# Mutating a minibinder against MoaD

The target is the bacterial molybdenum cofactor biosynthesis protein MoaD: MEIKVRLFATLREGRGKELMISLDDHPTTQMIIDQLNIKKEDVAILLINGRDGALDRVLEKTDVVSLFPPVGGG

The starting design is a helical minibinder of 79 residues: PEEESRREALKFLKEFLKEYKVDEKYQKKLEKLLKKIKSPNDKEIYVGLAIREISREDGVDVAIKRIKRKIRKAIKKEQ

This is the structural model for those sequences.
């Protein structure tokens, strides 16, 4: 199952702004960030289809996950 | 690259607000404030915060008031 993932701000560095992540059955956002080597504390905002989501929510193939880091000096 | 990143962030906000049927007057107010954020990374993060606030149960008017306050505070910090 492939899940569309949008990465914002510093999370794009070394990864790109939009990815298709291939996962087995019952994919979750936790599995996505593990595969991308993104730490849980570096995800301040998690949106699933534009709505507030949870790391352990089981995703469907039509879902779009958007990840934002904490506000950092810049 | 910075200008393109800012345009992409505002484009993402616009797509969401249209899908969620948010009154266009609120979209214009948010875009005006977001353009004042100088850091492209922070602008993207505040777009994410705005989308999250609007998606919550408190109502669009409350969400807009809260995110406008946060954006104004971010603008001040860059001064």
């Amino acid at each position: 199952m492939e899940i569309k993932v949008r990465l914002f701000a510093t999370l794009r560095e070394g990864r790109g702004k939009e990815l298709m992540i291939s996962l087995d059955d019952h994919p979750t956002t936790q599995m996505i960030i593990d595969q991308l080597n993104i730490k849980k504390e570096d995800v301040a905002i998690l949106l699933i289809n534009g709505r507030d989501g949870a790391l352990d929510r089981v995703l469907e193939k039509t879902d779009v996950v958007s990840l934002f880091p904490p506000v950092g000096g810049g | 690259p910075e200008e393109e990143s800012r345009r992409e962030a505002l484009k993402f906000l616009k797509e969401f607000l249209k899908e969620y049927k948010v009154d266009e007057k609120y979209q214009k107010k948010l875009e005006k404030l977001l353009k004042k954020i100088k850091s492209p990374n922070d602008k993207e993060i505040y777009v994410g915060l705005a989308i999250r606030e609007i998606s919550r149960e408190d109502g669009v008017d409350v969400a807009i008031k809260r995110i406008k306050r946060k954006i104004r505070k971010a603008i001040k910090k860059e001064q």

The site on MoaD has a hydrophobic core, formed by target F8, I45 and L47 on strands and target A9, P69 and V71 in loops. Charged target residues, including R12, K17, R51 and D52, lie around it. The binder meets this surface mainly with helix 3, helped by helix 1.

All structures and binding effects here are computed, not measured. Each mutant is made from the incumbent, the best design so far, and compared with it. Target residues are always marked as such; all others are the binder's.

1. In helix 3, D42 grazes target V71 and G72, I45 rests on target A9, P69 and V71, and R56 forms a salt bridge with target D52. Is predicted binding weaker or stronger with D42S, I45V and R56Y? Much weaker, and no reliable complex emerges. Shrinking a hydrophobic contact and removing a charge pair could both contribute.

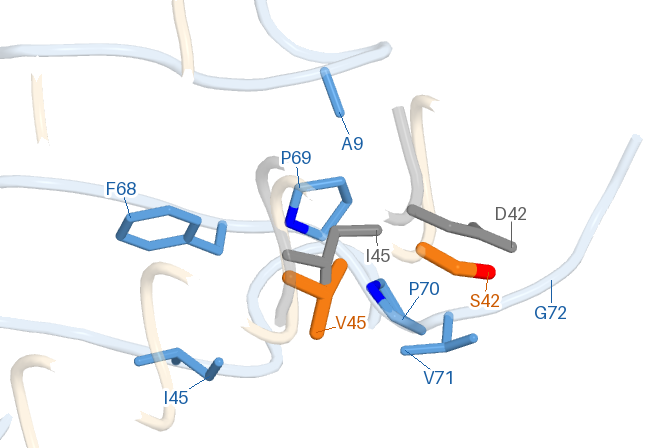
I45V and D42S near target A9, P69, V71 and G72, with old side chains gray, new ones orange and target residues blue. Here and below, any dashes link polar atoms that lie close in one sampled model; the discussion ignores those that don't recur across predictions.

2. Y20 in helix 1 brushes target R51, while in helix 3 Y46 lies against target V71 and I51 against target L47 and G50. Is the Y20E, Y46R, I51F mutant worth pursuing? No, it is predicted to bind far worse. Its placement is uncertain, perhaps because one hydrophobic contact gains a charge and another gains bulk.

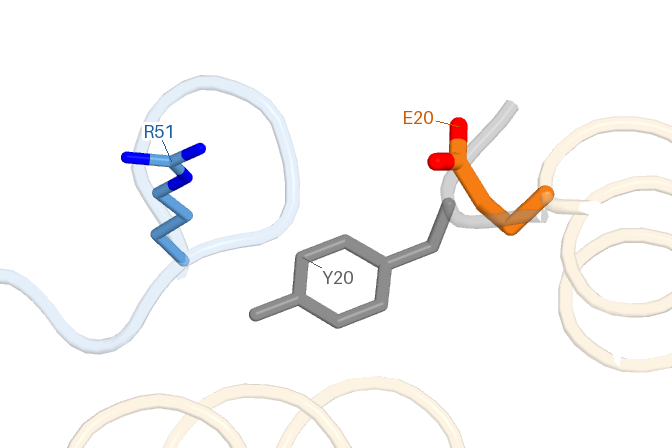
Y20E beside target R51, overlaid on the earlier pose.

3. Does Y20Q alone, at that light contact with target R51, reduce predicted affinity? Yes, it does. Glutamine touches the arginine just as lightly, so the contacts do not explain the drop.

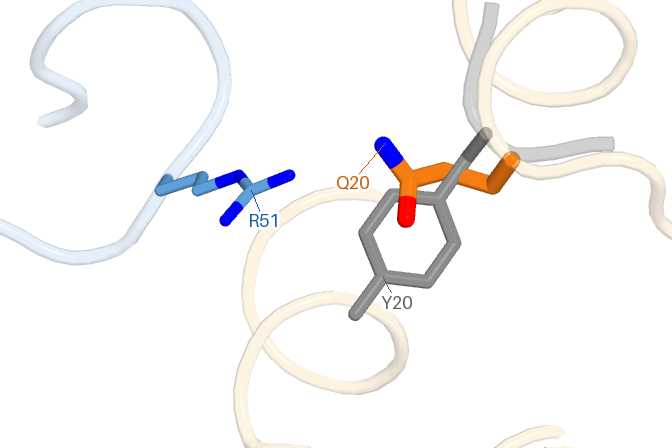
Y20Q beside target R51.

4. F16 in helix 1 covers target G50, I45 meets target A9, P69 and V71, and L49 in helix 3 meets target I45. Do F16E, I45F and L49V raise, lower or preserve modelled binding? They lower it. F45 keeps target V71 but shifts to target A44 and I45, while E16 and V49 hardly reach their partners. Helix 1 gains contacts with target F8, R12 and K17, but Y46 leaves target V71 and R52 leaves target I45, suggesting that helix 3 sits less well.

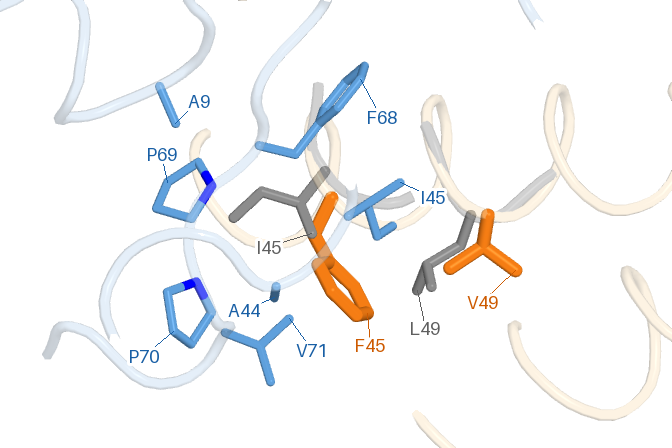
I45F and L49V near target A44, I45 and V71.

5. F16 and I51 share target G50, I51 also meets target L47, and R56 pairs with target D52. Does the F16Y, I51T, R56E mutant enhance binding? No, predicted binding falls sharply, with no dependable pose. Threonine offers less hydrophobic surface, and glutamate may repel target D52.

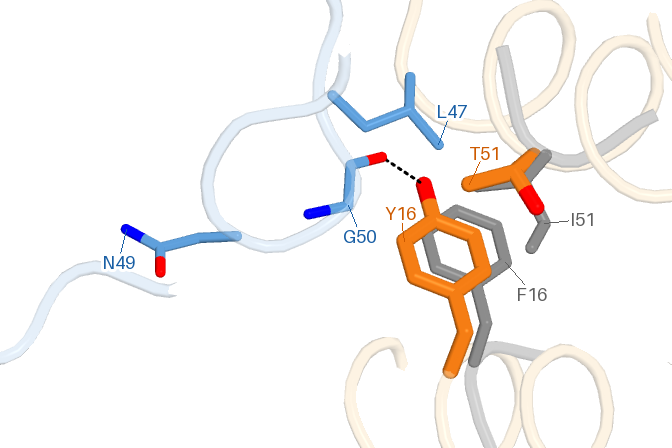
I51T and F16Y near target L47, N49 and G50.

6. E44 in helix 3 pairs with target R12 and hydrogen-bonds to the backbone of target A9, while F16 and I51 sit on target G50. Is the binder weaker or stronger with F16H, E44K and I51K? Far weaker in the prediction, which cannot place it confidently. Likely causes are a positive charge facing target R12 and another against hydrophobic target L47.

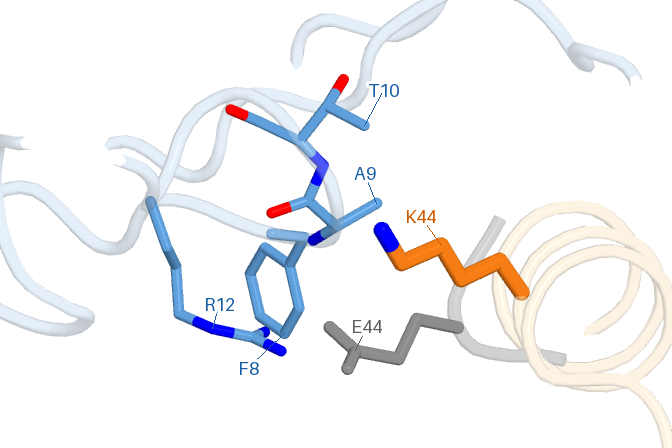
E44K near target A9 and R12, overlaid on the earlier pose.

7. D42 skims target V71 and G72, L49 leans on target I45, and K70 in helix 4 has no lasting target contact. Is the D42Y, L49I, K70A mutant worth pursuing? No, it is expected to bind much worse. Tyrosine might crowd the target loop, but without a trustworthy pose the cause stays open.

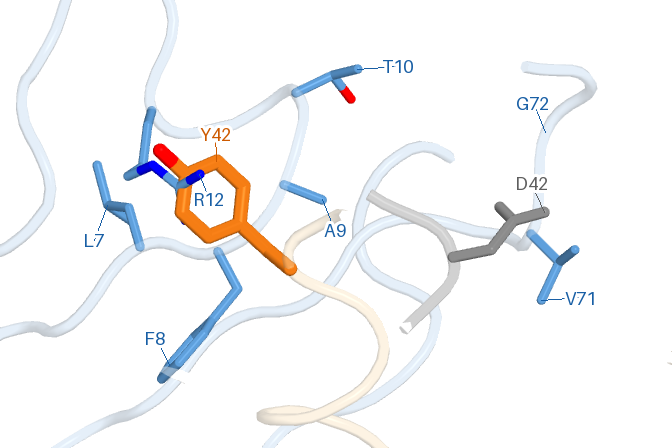
D42Y near target V71 and G72, overlaid on the earlier pose.

8. Along helix 3, N41 meets target A9, G48 lies close to target I45, L47 and F68, and R52 rests on target I45, L47 and D52. Do N41I, G48D and R52Y reduce computed affinity? Yes, greatly, and no clear binding mode remains. One plausible problem is that aspartate forces a charge into the tight hydrophobic space over glycine.

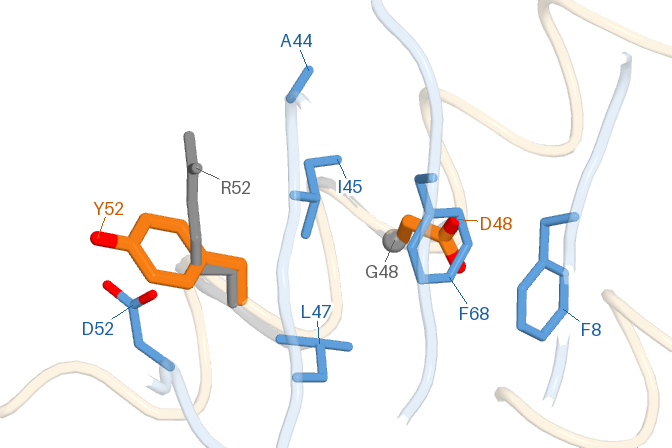
R52Y and G48D near target I45, L47, D52 and F68, overlaid on the earlier pose.

9. E8 in helix 1 just reaches target K17, L49 meets target I45, and I51 meets target L47 and G50. Do E8V, L49V and I51R raise, lower or preserve predicted binding? They lower it steeply, leaving the pose unresolved. Arginine may be a poor partner for target L47, though its effect is not isolated.

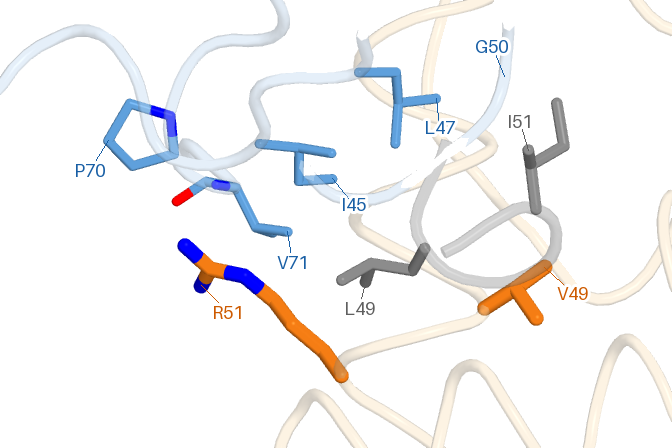
I51R and L49V near target I45, L47 and G50, overlaid on the earlier pose.

10. S5 in helix 1 grazes target R12, F16 covers target G50, and loop residue D58 has no steady target partner. Does the S5L, F16N, D58P mutant enhance binding? Yes, it is predicted to, and it becomes the incumbent. L5 brushes target R12 and K17, N16 only skims target G50, and P58 stays off the interface. Elsewhere, E19 gains a salt bridge with target R51, while Y20 and S55 gain hydrogen bonds to the backbones of target G50 and D52, respectively. Removing the ring may let these neighbors settle closer, but no single mutation can take the credit.

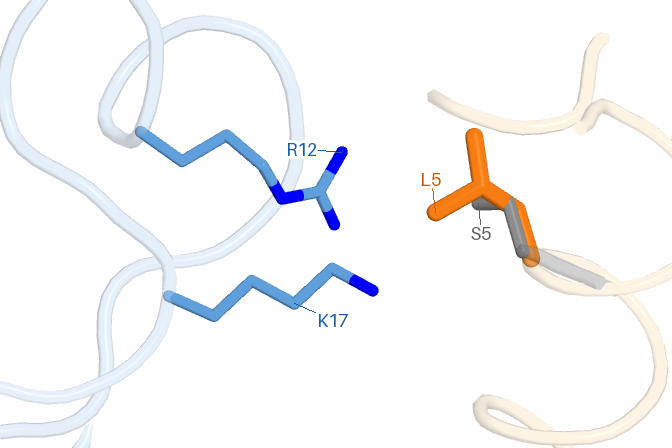
S5L near target R12 and K17.

11. R52 lies across target I45, L47 and D52. Is the binder weaker or stronger with R52F? Much weaker, as modelled, with no convincing pose. Arginine probably suits this mixed surface, offering a hydrocarbon stem to the hydrophobic residues and a positive tip near the aspartate. Phenylalanine supplies only the hydrophobic part.

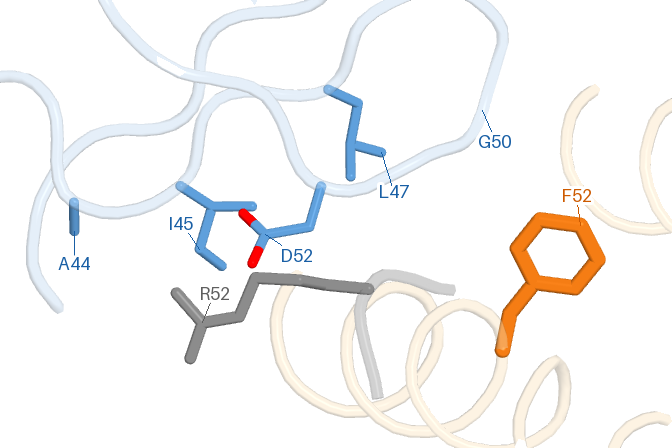
R52F near target I45, L47 and D52, overlaid on the earlier pose.

12. I51 contacts target L47 and G50. Is I51L worth pursuing? Yes, it is predicted to bind better and is carried forward. L51 keeps only target L47, D42 gains a hydrogen bond to the backbone of target G72, and E19 loses its salt bridge. Leucine is similarly hydrophobic but branches farther from the backbone, which may seat the helix more comfortably.

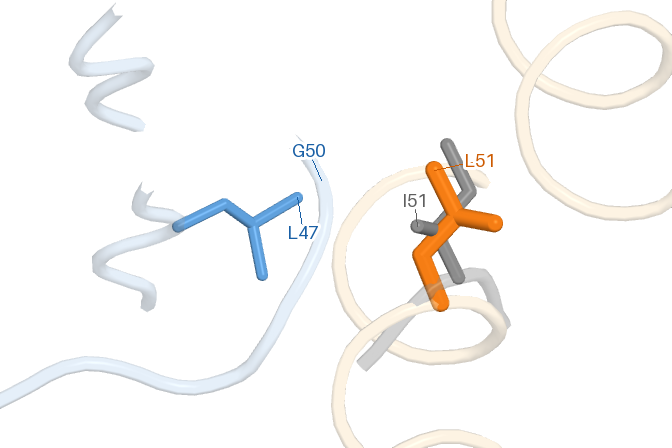
I51L near target L47 and G50.

13. D42 now bonds to target G72, L49 only grazes target I45, and R52 supplements its packing with a hydrogen bond to the backbone of target A44. Do D42Y, L49D and R52N reduce predicted affinity? Yes, severely, and the complex becomes uncertain. Both hydrogen bonds are probably at risk, and D49 would bring a charge near a hydrophobic surface.

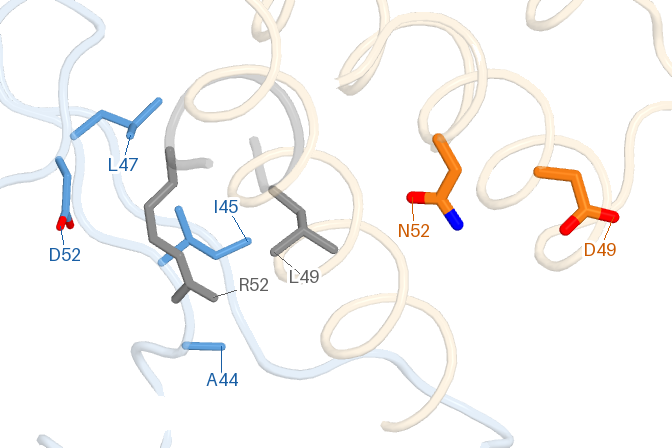
R52N and L49D near target A44, I45, L47 and D52, overlaid on the earlier pose.

14. E57, in the loop after helix 3, makes no consistent target contact. Does E57Q raise, lower or preserve computed binding? It lowers it drastically, leaving no reliable pose. The interface contacts offer no explanation, though the charge might matter within the binder.

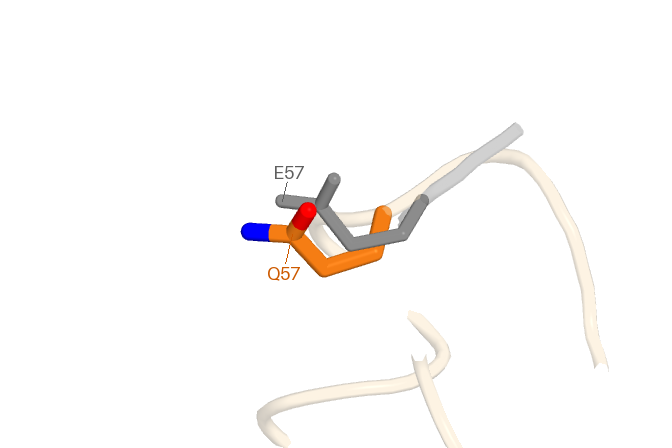
E57Q overlaid on the earlier pose, with no target residue close enough to draw.

15. L51 sits against target L47. Does L51Y enhance binding? No, it is predicted to reduce it greatly, and the binder finds no secure position. A large ring with a polar tip probably fits poorly where leucine and isoleucine are accommodated.

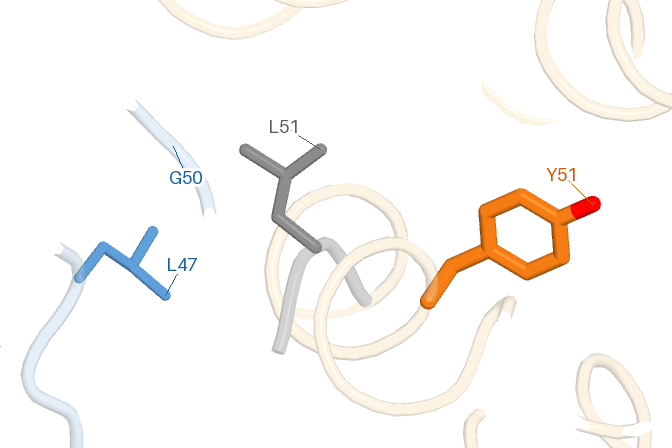
L51Y near target L47 and G50, overlaid on the earlier pose.

16. E31 and L34 in helix 2, and I37 in the following loop, have no steady target contacts. Is modelled binding weaker or stronger with E31M, L34G and I37V? Far weaker. The new residues also stay off the target. A74 picks up target V71, but Y46 loses it, F12 loses a contact with target L47, and D42 loses its bond to target G72. Glycine may loosen the fold that supports the binding helices.

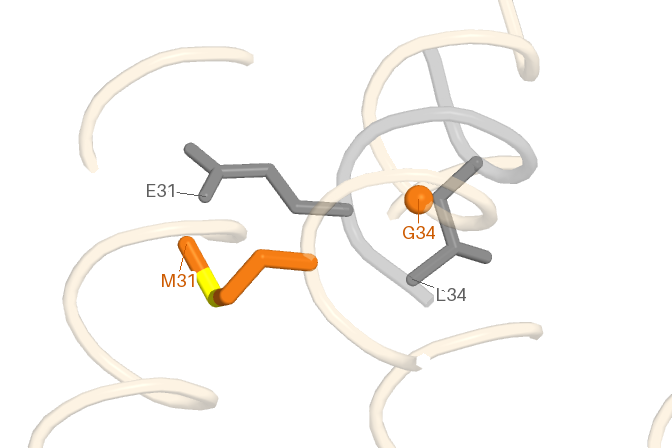
E31M and L34G, with no target residue close enough to draw.

17. E44 engages target F8, A9 and R12, I45 meets target A9, P69 and V71, and L51 meets target L47. Is the E44P, I45Y, L51Q mutant worth pursuing? No, its predicted binding is far worse and its pose doubtful. Proline cannot keep the salt bridge and may distort helix 3, while the other mutations add bulk or polarity at hydrophobic contacts.

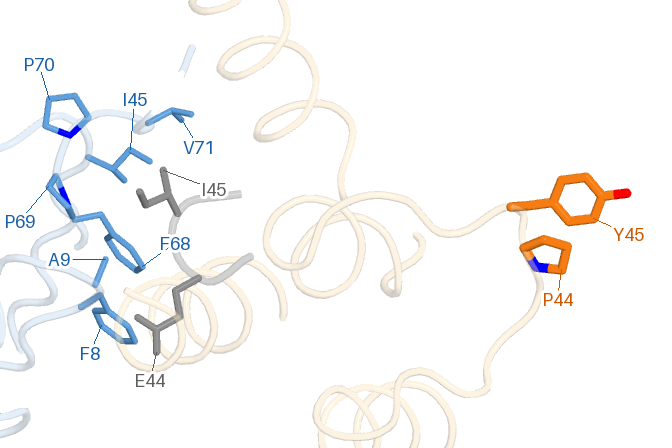
I45Y and E44P near target F8, A9, P69 and V71, overlaid on the earlier pose.

18. D42 bonds to target G72, L51 meets target L47, and R56 pairs with target D52. Do D42S, L51M and R56K reduce expected affinity? Yes, by a lot. M51 rests on target L47 and G50, but S42 merely brushes target V71, and K56 touches target D52 without a salt bridge. The shorter side chains at 42 and 56 may be unable to complete their polar contacts.

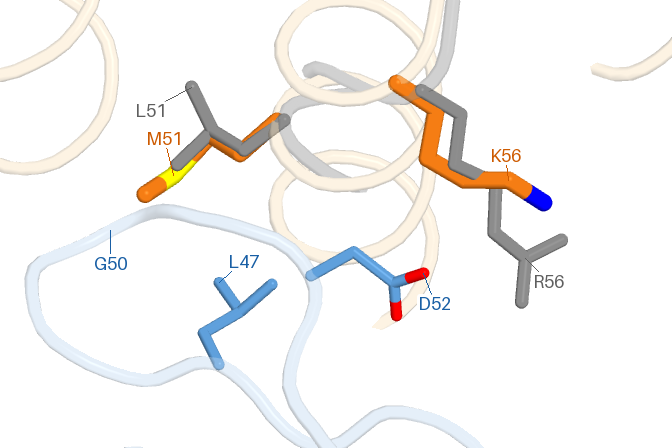
L51M and R56K near target L47, G50 and D52.

19. Y20 hydrogen-bonds to the backbone of target G50 and lies against target R51, while K14 in helix 1 and K73 in helix 4 have no regular target partners. Does the K14R, Y20Q, K73E mutant enhance binding? Yes, predicted binding improves, and it becomes the incumbent. Q20 keeps both contacts, R14 and E73 stay off the target, and F12 loses target L47, so the contacts do not explain the gain. Y20Q alone hurt the starting design, so either its altered surroundings now suit it or the other two mutations outweigh its cost.

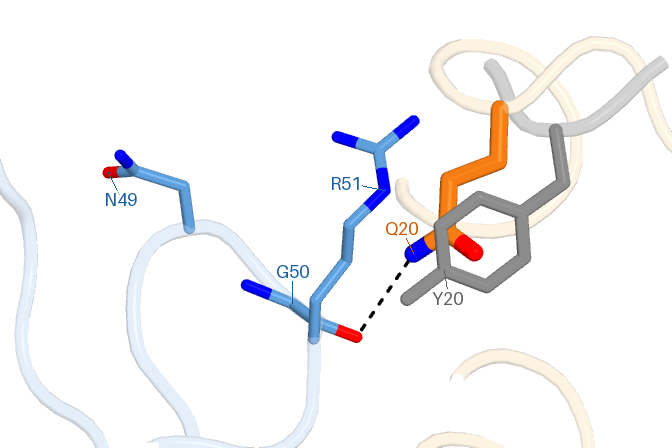
Y20Q near target N49, G50 and R51.

The best design overall carries S5L, K14R, F16N, Y20Q, I51L, D58P and K73E. It has a confidently modelled interface and is predicted to bind far better than the start.

Its sequence is: PEEELRREALKFLRENLKEQKVDEKYQKKLEKLLKKIKSPNDKEIYVGLALREISREPGVDVAIKRIKRKIREAIKKEQ

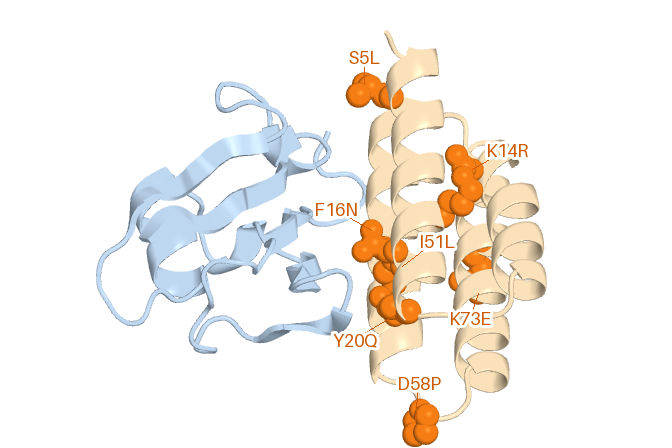
The final complex, with the target pale blue, the binder pale orange and side chains that differ from the start as orange spheres.

So what does MoaD want from a binder? The predictions favor closely fitted hydrophobic side chains in the middle of the site: I45 and Y46 at target V71, F12 on target R6 and F8, and L51 on target L47. Position 51 has the cleanest evidence, with leucine beating isoleucine and tyrosine faring far worse.

Around that core, they favor matched charges and hydrogen bonds to the target's backbone. R52 spans target I45, L47 and D52 and bonds to target A44, and phenylalanine is no substitute. E44 pairs with target R12, R56 with target D52, and E8 with target K17, while Q20 and S55 bond to target G50 and D52.

Mutants with several changes give less certain advice, but they argue against reversing the charges at 44 and 56, putting charges at 48, 49 or 51, and adding rings at 42 or 45. The predictions also favor keeping E57 and the region around L34 intact, even though neither steadily touches the target.